# Reshaping a nanobody against a thioredoxin family protein

The target is a thioredoxin family protein from a Chloroflexota bacterium, and the binder is a nanobody. All structures and binding effects here are computed predictions, not laboratory measurements.

Target sequence: MRVELLWSAGCPHAREARALVDEVARALRLSPRVAEIAVEDEAAGRRLCFPGSPTIRVDGVDVEPGWEPCSDCTPRCRVYSTPAGLSGLPERGWVERALRSAAP

Starting nanobody: QVQLVESGGGVVQPGRSLRLSCAASGSDGYILNMGWYRQAPGKQRELVASIISGTGRTNYADSVKGRFTISRDNSKNTMYLQMNSLKPEDTAVYYCYADVLIETDETPEILKLYWGQGTQVTVSS

Structure prediction before any mutation:
């Protein structure tokens, strides 16, 4: 399986998102290939369907439940609506479910 | 290095169809996403359609939705654009592209954008 971490330099939390992926993968005894992908211009954002920084995908699928293609796929800082409120990071449980679902 | 070779362009009458192909060769990395841009005379290059590896999720420009279909055959490393109900406004040079993750000893991986040389599509009566 491949995990894709898409991020923009002007936005926080890329390092925290990477740490979250690493922590969950370790807890599940998985060794996913993690690609860190900088998205710095609007054209790249559109081509990659990038909804904002940071974005975590497992085999191309966003970890946020019910995520739909963005209408404005440009480099920007992403805000997640979580049960605990607004966050710059996806929920740990979303990452866990995504990794379990992609695991052999 | 990834090389992209387009084919399938030509001159057709309005309402007809064309199928473009883009064959990718080389083994420098992982093709994250492929797609098509087009450029009409005097206009900026615009994204027409894209397809993401893995899920095969597609995206289309509003001007081609319902008429164009992008697909990918991973066994042949080839991407297709089926263009139906062609209009004079679709006249352009169509460029295949690929966003490729280049594996290095360094992290993060480098994302490189590769382009084909373009294929002319002309829709004229």
């Amino acid at each position: 399986m491949r995990v894709e971490l898409l991020w923009s330099a002007g936005c926080p939390h890329a390092r925290e998102a990477r740490a979250l992926v690493d922590e969950v993968a370790r807890a599940l005894r998985l060794s996913p290939r993690v690609a860190e992908i900088a998205v710095e211009d609007e054209a790249a954002g559109r081509r990659l369907c990038f909804p904002g920084s940071p974005t975590i995908r497992v085999d191309g699928v966003d970890v946020e439940p019910g995520w739909e293609p963005c209408s404005d796929c440009t480099p920007r800082c992403r805000v997640y609506s979580t049960p605990a409120g607004l966050s710059g990071l996806p929920e740990r449980g979303w990452v866990e479910r995504a990794l379990r679902s992609a695991a052999p | 290095q990834v090389q992209l070779v387009e084919s399938g362009g030509g001159v057709v009458q309005p309402g007809r169809s064309l199928r473009l192909s883009c064959a990718a060769s080389g083994s420098d990395g992982y093709i994250l996403n492929m797609g098509w841009y087009r450029q009409a005379p005097g206009k900026q290059r615009e994204l027409v359609a894209s397809i993401i590896s893995g899920t095969g999720r597609t995206n289309y420009a509003d001007s081609v939705k319902g008429r164009f279909t992008i697909s990918r055959d991973n066994s042949k490393n080839t991407m297709y654009l089926q263009m139906n109900s062609l209009k004079p406004e679709d006249t352009a040079v169509y460029y295949c592209y690929a966003d490729v993750l280049i594996e290095t000893d360094e992290t993060p991986e480098i994302l490189k954008l590769y382009w084909g040389q373009g294929t002319q599509v002309t829709v004229s009566s």

Numbering runs sequentially along each chain. The nanobody's framework and CDR3 meet a target helix at R46 and R47, and CDR3 continues along the strand from R33 to I37. CDR1 touches target R2, E4 and L48, while CDR2 lies against C49 and the loop residues from G60 to P69.

Each mutant is made from the best design so far, the parent, and compared with it.

## 1. D99A

Swapping D to A at position 99, in CDR3, gives a large predicted loss of affinity. The parent's aspartate forms a salt bridge with target R47. Alanine cannot, and the mutant has no reliable pose, suggesting that this charge pair helps anchor the nanobody.

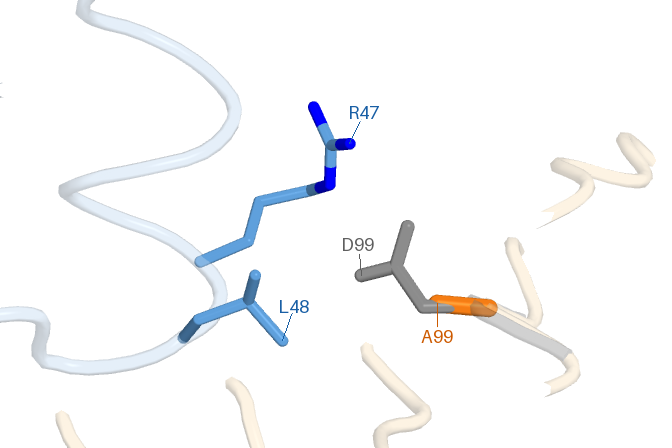
D99A laid onto the parent's pose near target R47 and L48, with the old side chain gray, the new one orange and target residues blue. Here and below, any dashes link polar atoms that lie close in one sampled model; the discussion ignores those that don't recur across predictions.

## 2. I52T

In the model, I to T at position 52, in CDR2, appears to have no real effect on binding. Isoleucine rests against target C49, whereas the smaller, polar threonine only grazes target R47. The C49 contact seems dispensable.

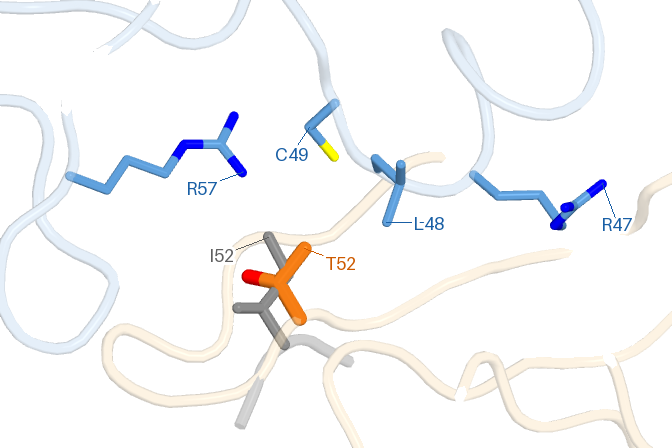
I52T beside target R47, L48, C49 and R57.

## 3. N33A

With N to A at position 33, in CDR1, the nanobody is predicted to bind more tightly than the parent. Asparagine lies against target L48, while alanine just brushes R47 and L48.

Elsewhere, binder L32 gains contact with target I37, and D99 packs against R47. Binder P108 trades target E36 for A38, and T55 loses G60. Removing a polar group beside a leucine may let the surfaces settle together. This mutant becomes the parent.

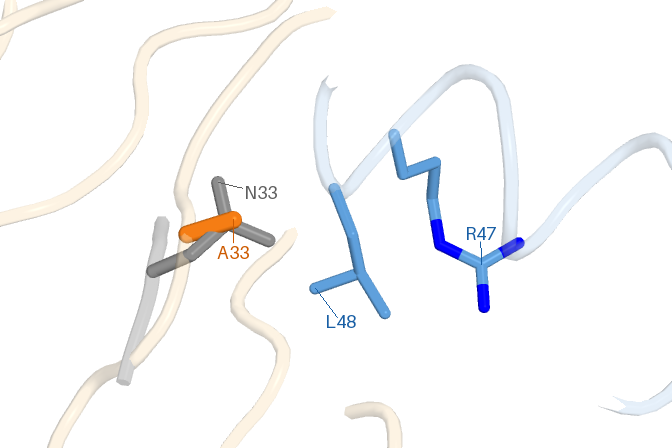
N33A beside target R47 and L48.

## 4. I52L

Changing I to L at position 52 leaves predicted affinity about level. Leucine covers target L48 and C49, as isoleucine does in this parent, although binder L32 loses touch with target I37. The parent stays.

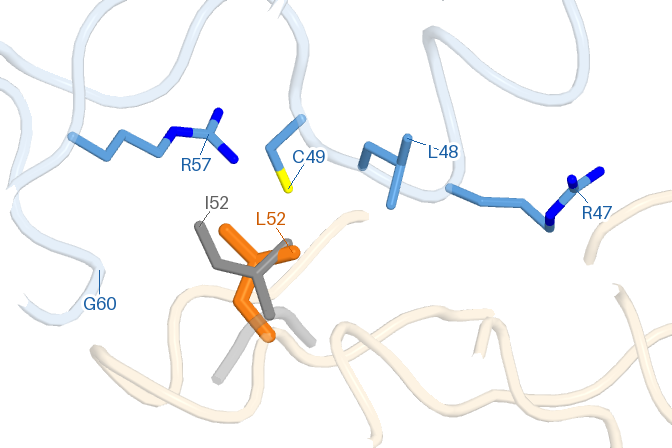
I52L beside target R47, L48, C49, R57 and G60.

## 5. L32H and Y97I

Together, L to H at position 32 in CDR1 and Y to I at position 97 in CDR3 appear to impair modelled binding severely. In the parent, leucine nestles against target E4, I37 and L48, and tyrosine lies against R47. The mutant cannot be placed with confidence, and either swap or both could be responsible.

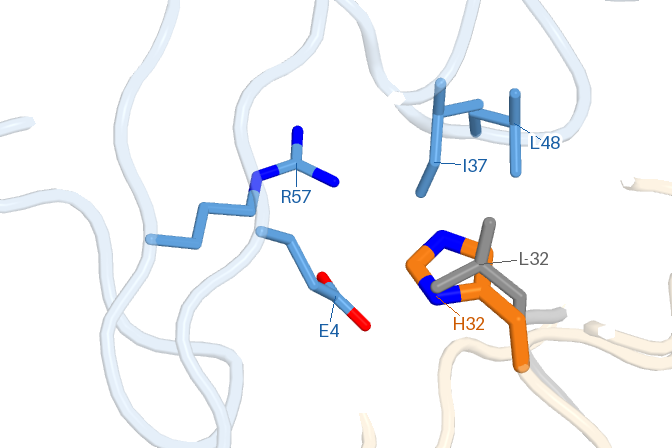
L32H beside target E4, I37, L48 and R57.

## 6. Y97D

The mutant with Y to D at position 97 is expected to bind far more loosely than the parent. An acid might seem a natural partner for target R47, but no dependable pose emerges. Aspartate lacks the broad ring that probably supports the arginine's long side chain.

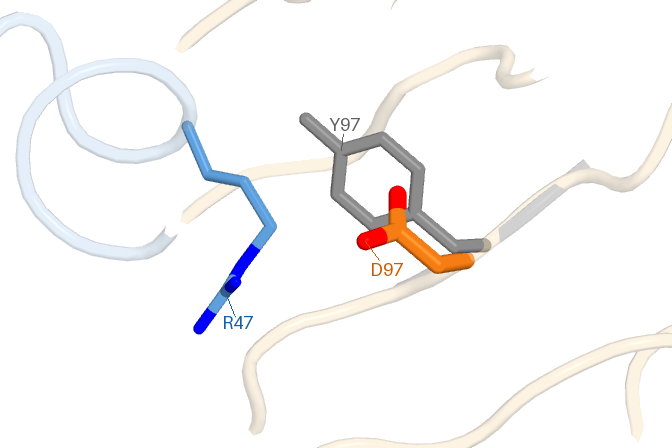
Y97D beside target R47.

## 7. E103F and E109Y

Two CDR3 swaps, E to F at position 103 and E to Y at position 109, bring a large predicted loss. In the parent, E103 forms salt bridges with target R2 and R33. E109 also pairs with R33, touches A35 and makes a backbone-to-backbone hydrogen bond with E36.

The new phenylalanine touches R2 and the tyrosine A35, but those polar links disappear. Binder T107 also loses target E36, and P108 loses W7 and A38. Uncharged rings seem a poor match for this basic patch.

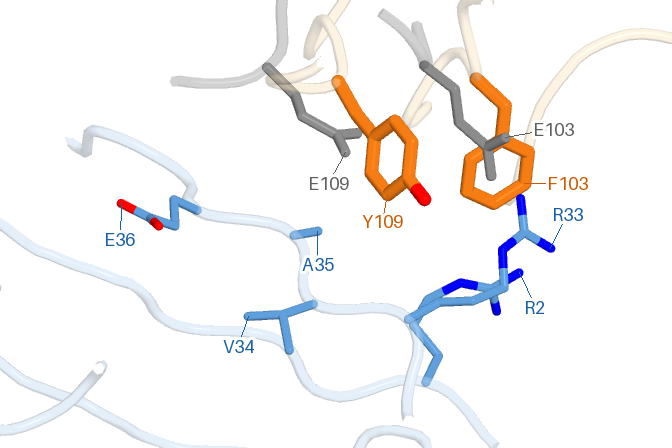
E103F and E109Y beside target R2 and R33 to E36.

## 8. E103D and E109Y

Combining E to D at position 103 with E to Y at position 109 appears to impair predicted binding. The shorter aspartate retains a salt bridge with target R33, but not with R2. Tyrosine again touches A35 without the glutamate's polar links, and binder D99, T107 and P108 each lose some packing.

The drop is milder than in the previous mutant, which differs only at position 103, so an acid there probably helps.

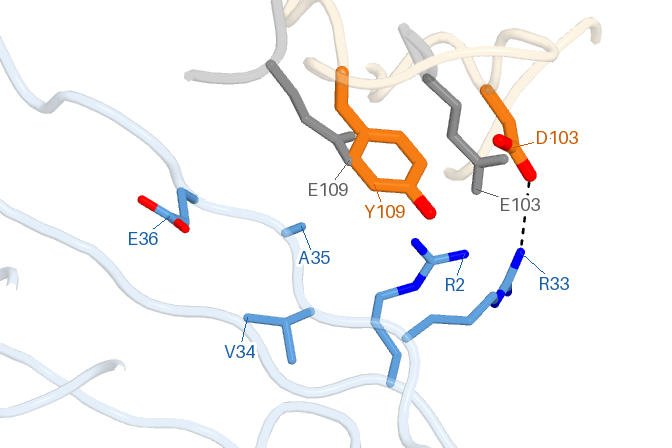
E103D and E109Y beside target R2 and R33 to E36.

## 9. R57K

With R to K at position 57, in CDR2, modelled binding is on par with the parent. Arginine lies against target W67 and P69. Lysine keeps P69 and exchanges W67 for a salt bridge with E68, perhaps an even trade.

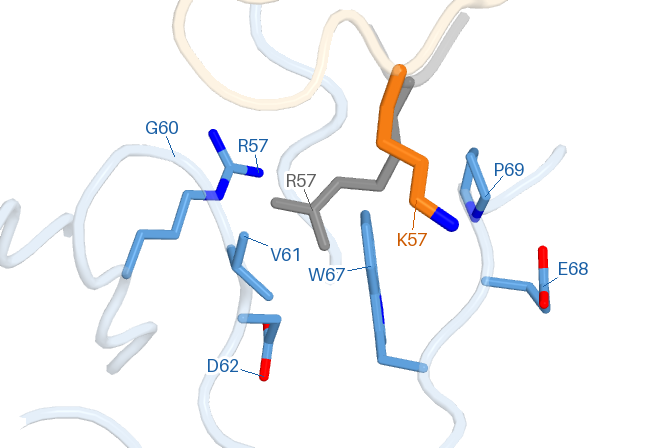
Binder R57K beside target R57, G60 to D62 and W67 to P69.

## 10. I52R

Swapping I to R at position 52 lowers predicted affinity. In place of isoleucine's packing on target L48 and C49, arginine makes a salt bridge with E4 and a hydrogen bond to the L48 backbone.

However, it also brings a positive charge close to the target's own R57, while binder L32 and D99 lose packing on I37 and R47, respectively. Repulsion and bulk may outweigh the new bonds.

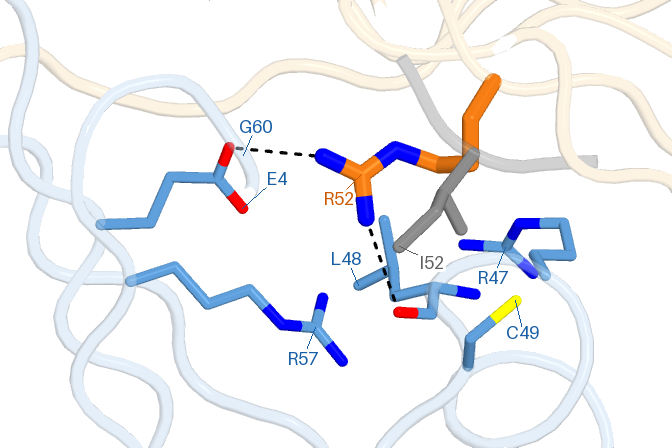
I52R beside target E4, R47, L48, C49, R57 and G60.

## 11. I52V

I to V at position 52 appears to leave modelled binding unchanged. Valine is shorter but still reaches target L48 and C49. This site seems to accept a range of modest, uncharged side chains.

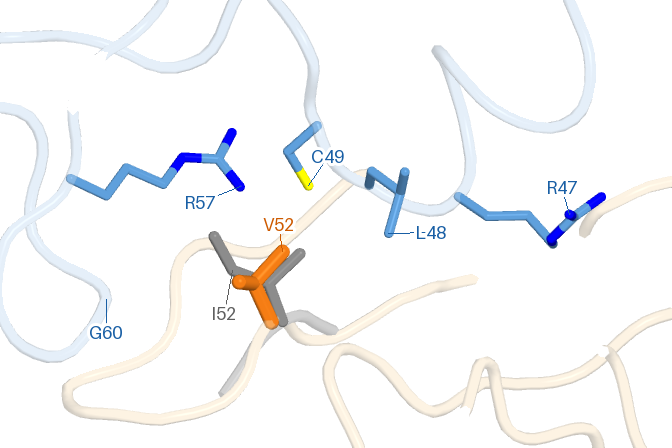
I52V beside target R47, L48, C49, R57 and G60.

## 12. L32G

The mutant with L to G at position 32 is predicted to bind much more loosely than the parent. Glycine has no side chain to fill the space against target E4, I37 and L48, and the pose becomes uncertain. Lost packing and a more flexible CDR1 could both contribute.

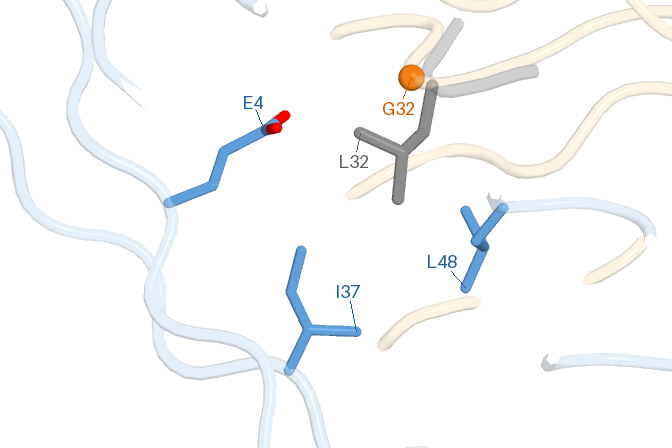
L32G beside target E4, I37 and L48.

## 13. L32I and L113I

Swapping L to I at position 32 and L to I at position 113, in CDR3, yields a predicted affinity loss. Binder I32 keeps target E4 and L48 but misses I37, while I113 still touches R47.

The I37 contact also vanishes in mutant 4 without penalty, so the contacts do not explain the drop. Neither swap can be singled out.

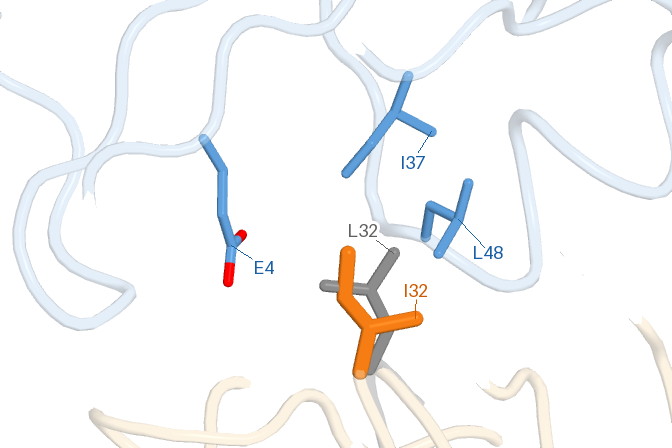
L32I beside target E4, I37 and L48.

## 14. R57Y

R to Y at position 57 appears to improve predicted binding. Tyrosine keeps the arginine's contacts with target W67 and P69, adds V61 and forms a hydrogen bond to the D62 backbone.

A ring tipped with a hydroxyl plausibly suits this nonpolar patch and its accessible backbone. The gain comes even though binder L32 and D99 lose packing on target I37 and R47. This mutant becomes the parent.

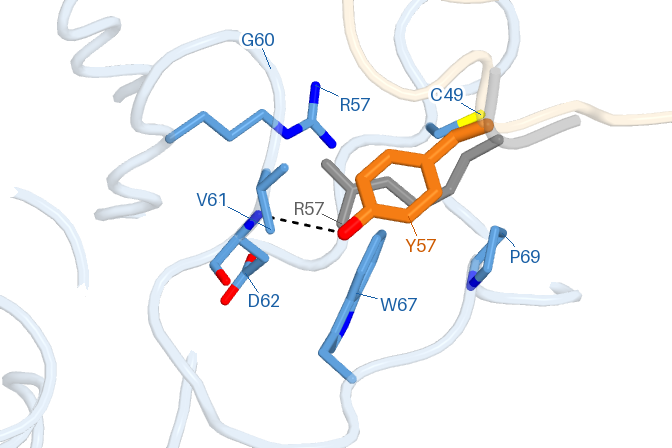
Binder R57Y beside target C49, R57, G60 to D62, W67 and P69.

## 15. Y97Q

With Y to Q at position 97, binding is expected to be far looser than the parent's. Glutamine scarcely reaches target R47, where tyrosine fits closely.

Binder D99 regains packing on R47, but framework Y37 loses its hydrogen bond to that arginine. Binder Y57 also loses target V61 and its bond to the D62 backbone, so the disturbance seems to spread across the interface.

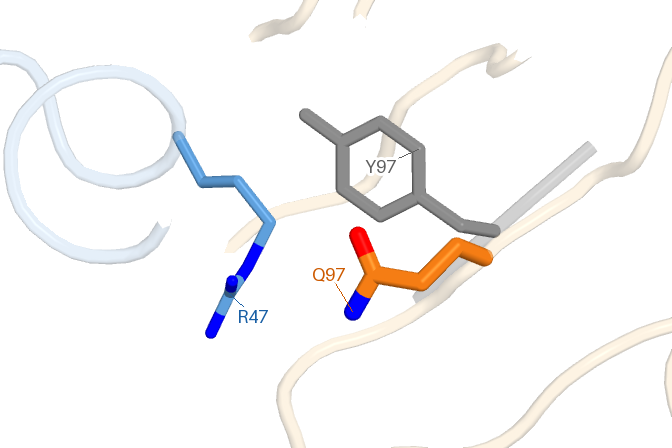
Y97Q beside target R47.

## 16. I52L and T55I

Two CDR2 swaps, I to L at position 52 and T to I at position 55, give a predicted affinity gain. The partners stay the same: target L48 and C49 for position 52, and V61 for position 55.

Isoleucine may offer V61 a better nonpolar surface than threonine does. The swap at 52 was neutral on an earlier parent, which hints at position 55, but that swap is never tested alone. Both are carried forward in the new parent.

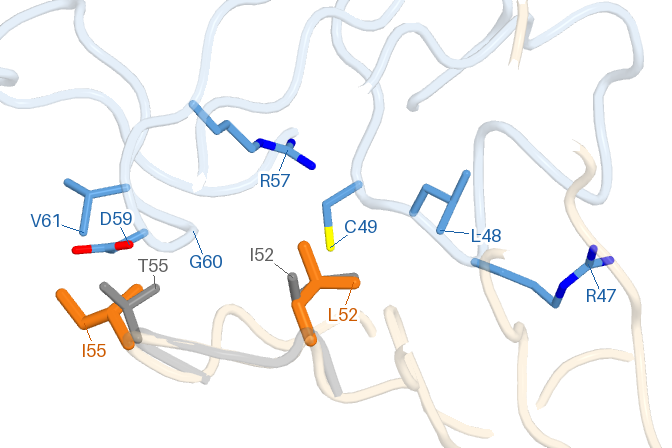
I52L and T55I beside target R47 to C49, R57 and D59 to V61.

## 17. Y97E

Y to E at position 97 appears to impair modelled binding severely. Glutamate replaces the ring's packing on target R47 with a salt bridge, and binder E109 gains one with target R2.

Meanwhile, binder L47, Y57 and T107 lose contact with target R47, V61 and E36, respectively. As with aspartate, charge seems no substitute for the ring.

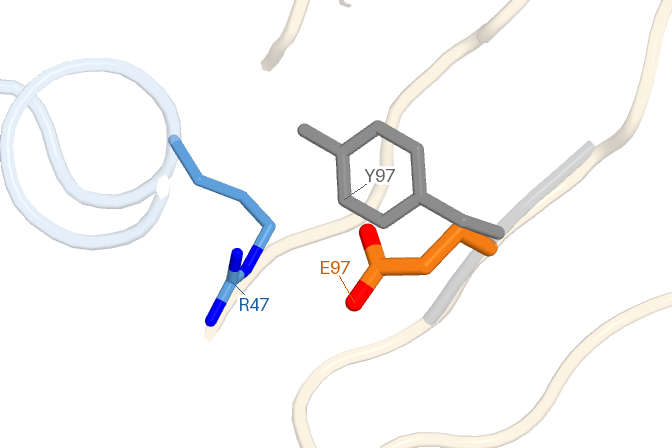
Y97E beside target R47.

## The final design

The best design is mutant 16, which carries N33A, I52L, T55I and R57Y. It is predicted to bind far better than the starting nanobody, with a confidently modelled interface.

Final sequence: QVQLVESGGGVVQPGRSLRLSCAASGSDGYILAMGWYRQAPGKQRELVASILSGIGYTNYADSVKGRFTISRDNSKNTMYLQMNSLKPEDTAVYYCYADVLIETDETPEILKLYWGQGTQVTVSS

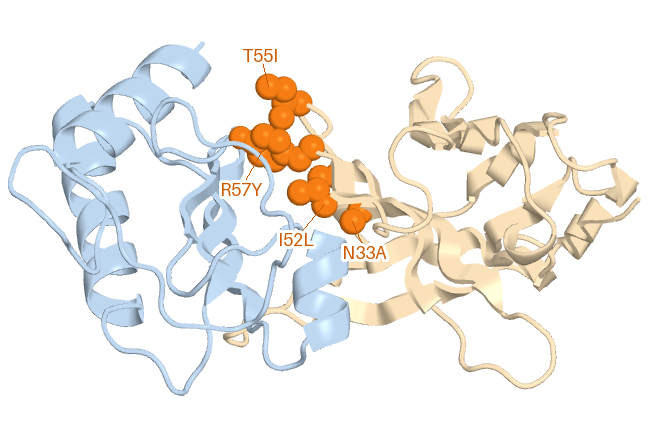
The final complex, with the target pale blue, the binder pale orange and the side chains that differ from the start as orange spheres.

## What this target wants from a binder

The predictions favor enclosing target R47, with an acid at binder position 99 and tyrosine at 97. Binder Y37, L47, S50 and L113 complete that enclosure. They also favor leucine at 32 against target E4 and L48, a small alanine at 33, and glutamates at 103 and 109 along the strand bearing target R33.

In CDR2, they favor tyrosine at 57 against target V61, W67 and P69, a modest uncharged residue at 52, and probably isoleucine at 55.

They argue against removing the acid at 99, replacing the ring at 97 with a polar or acidic side chain, emptying position 32, exchanging both CDR3 glutamates for aromatics, or placing arginine at 52 near target R57. On this surface, a new salt bridge alone does not ensure better predicted binding.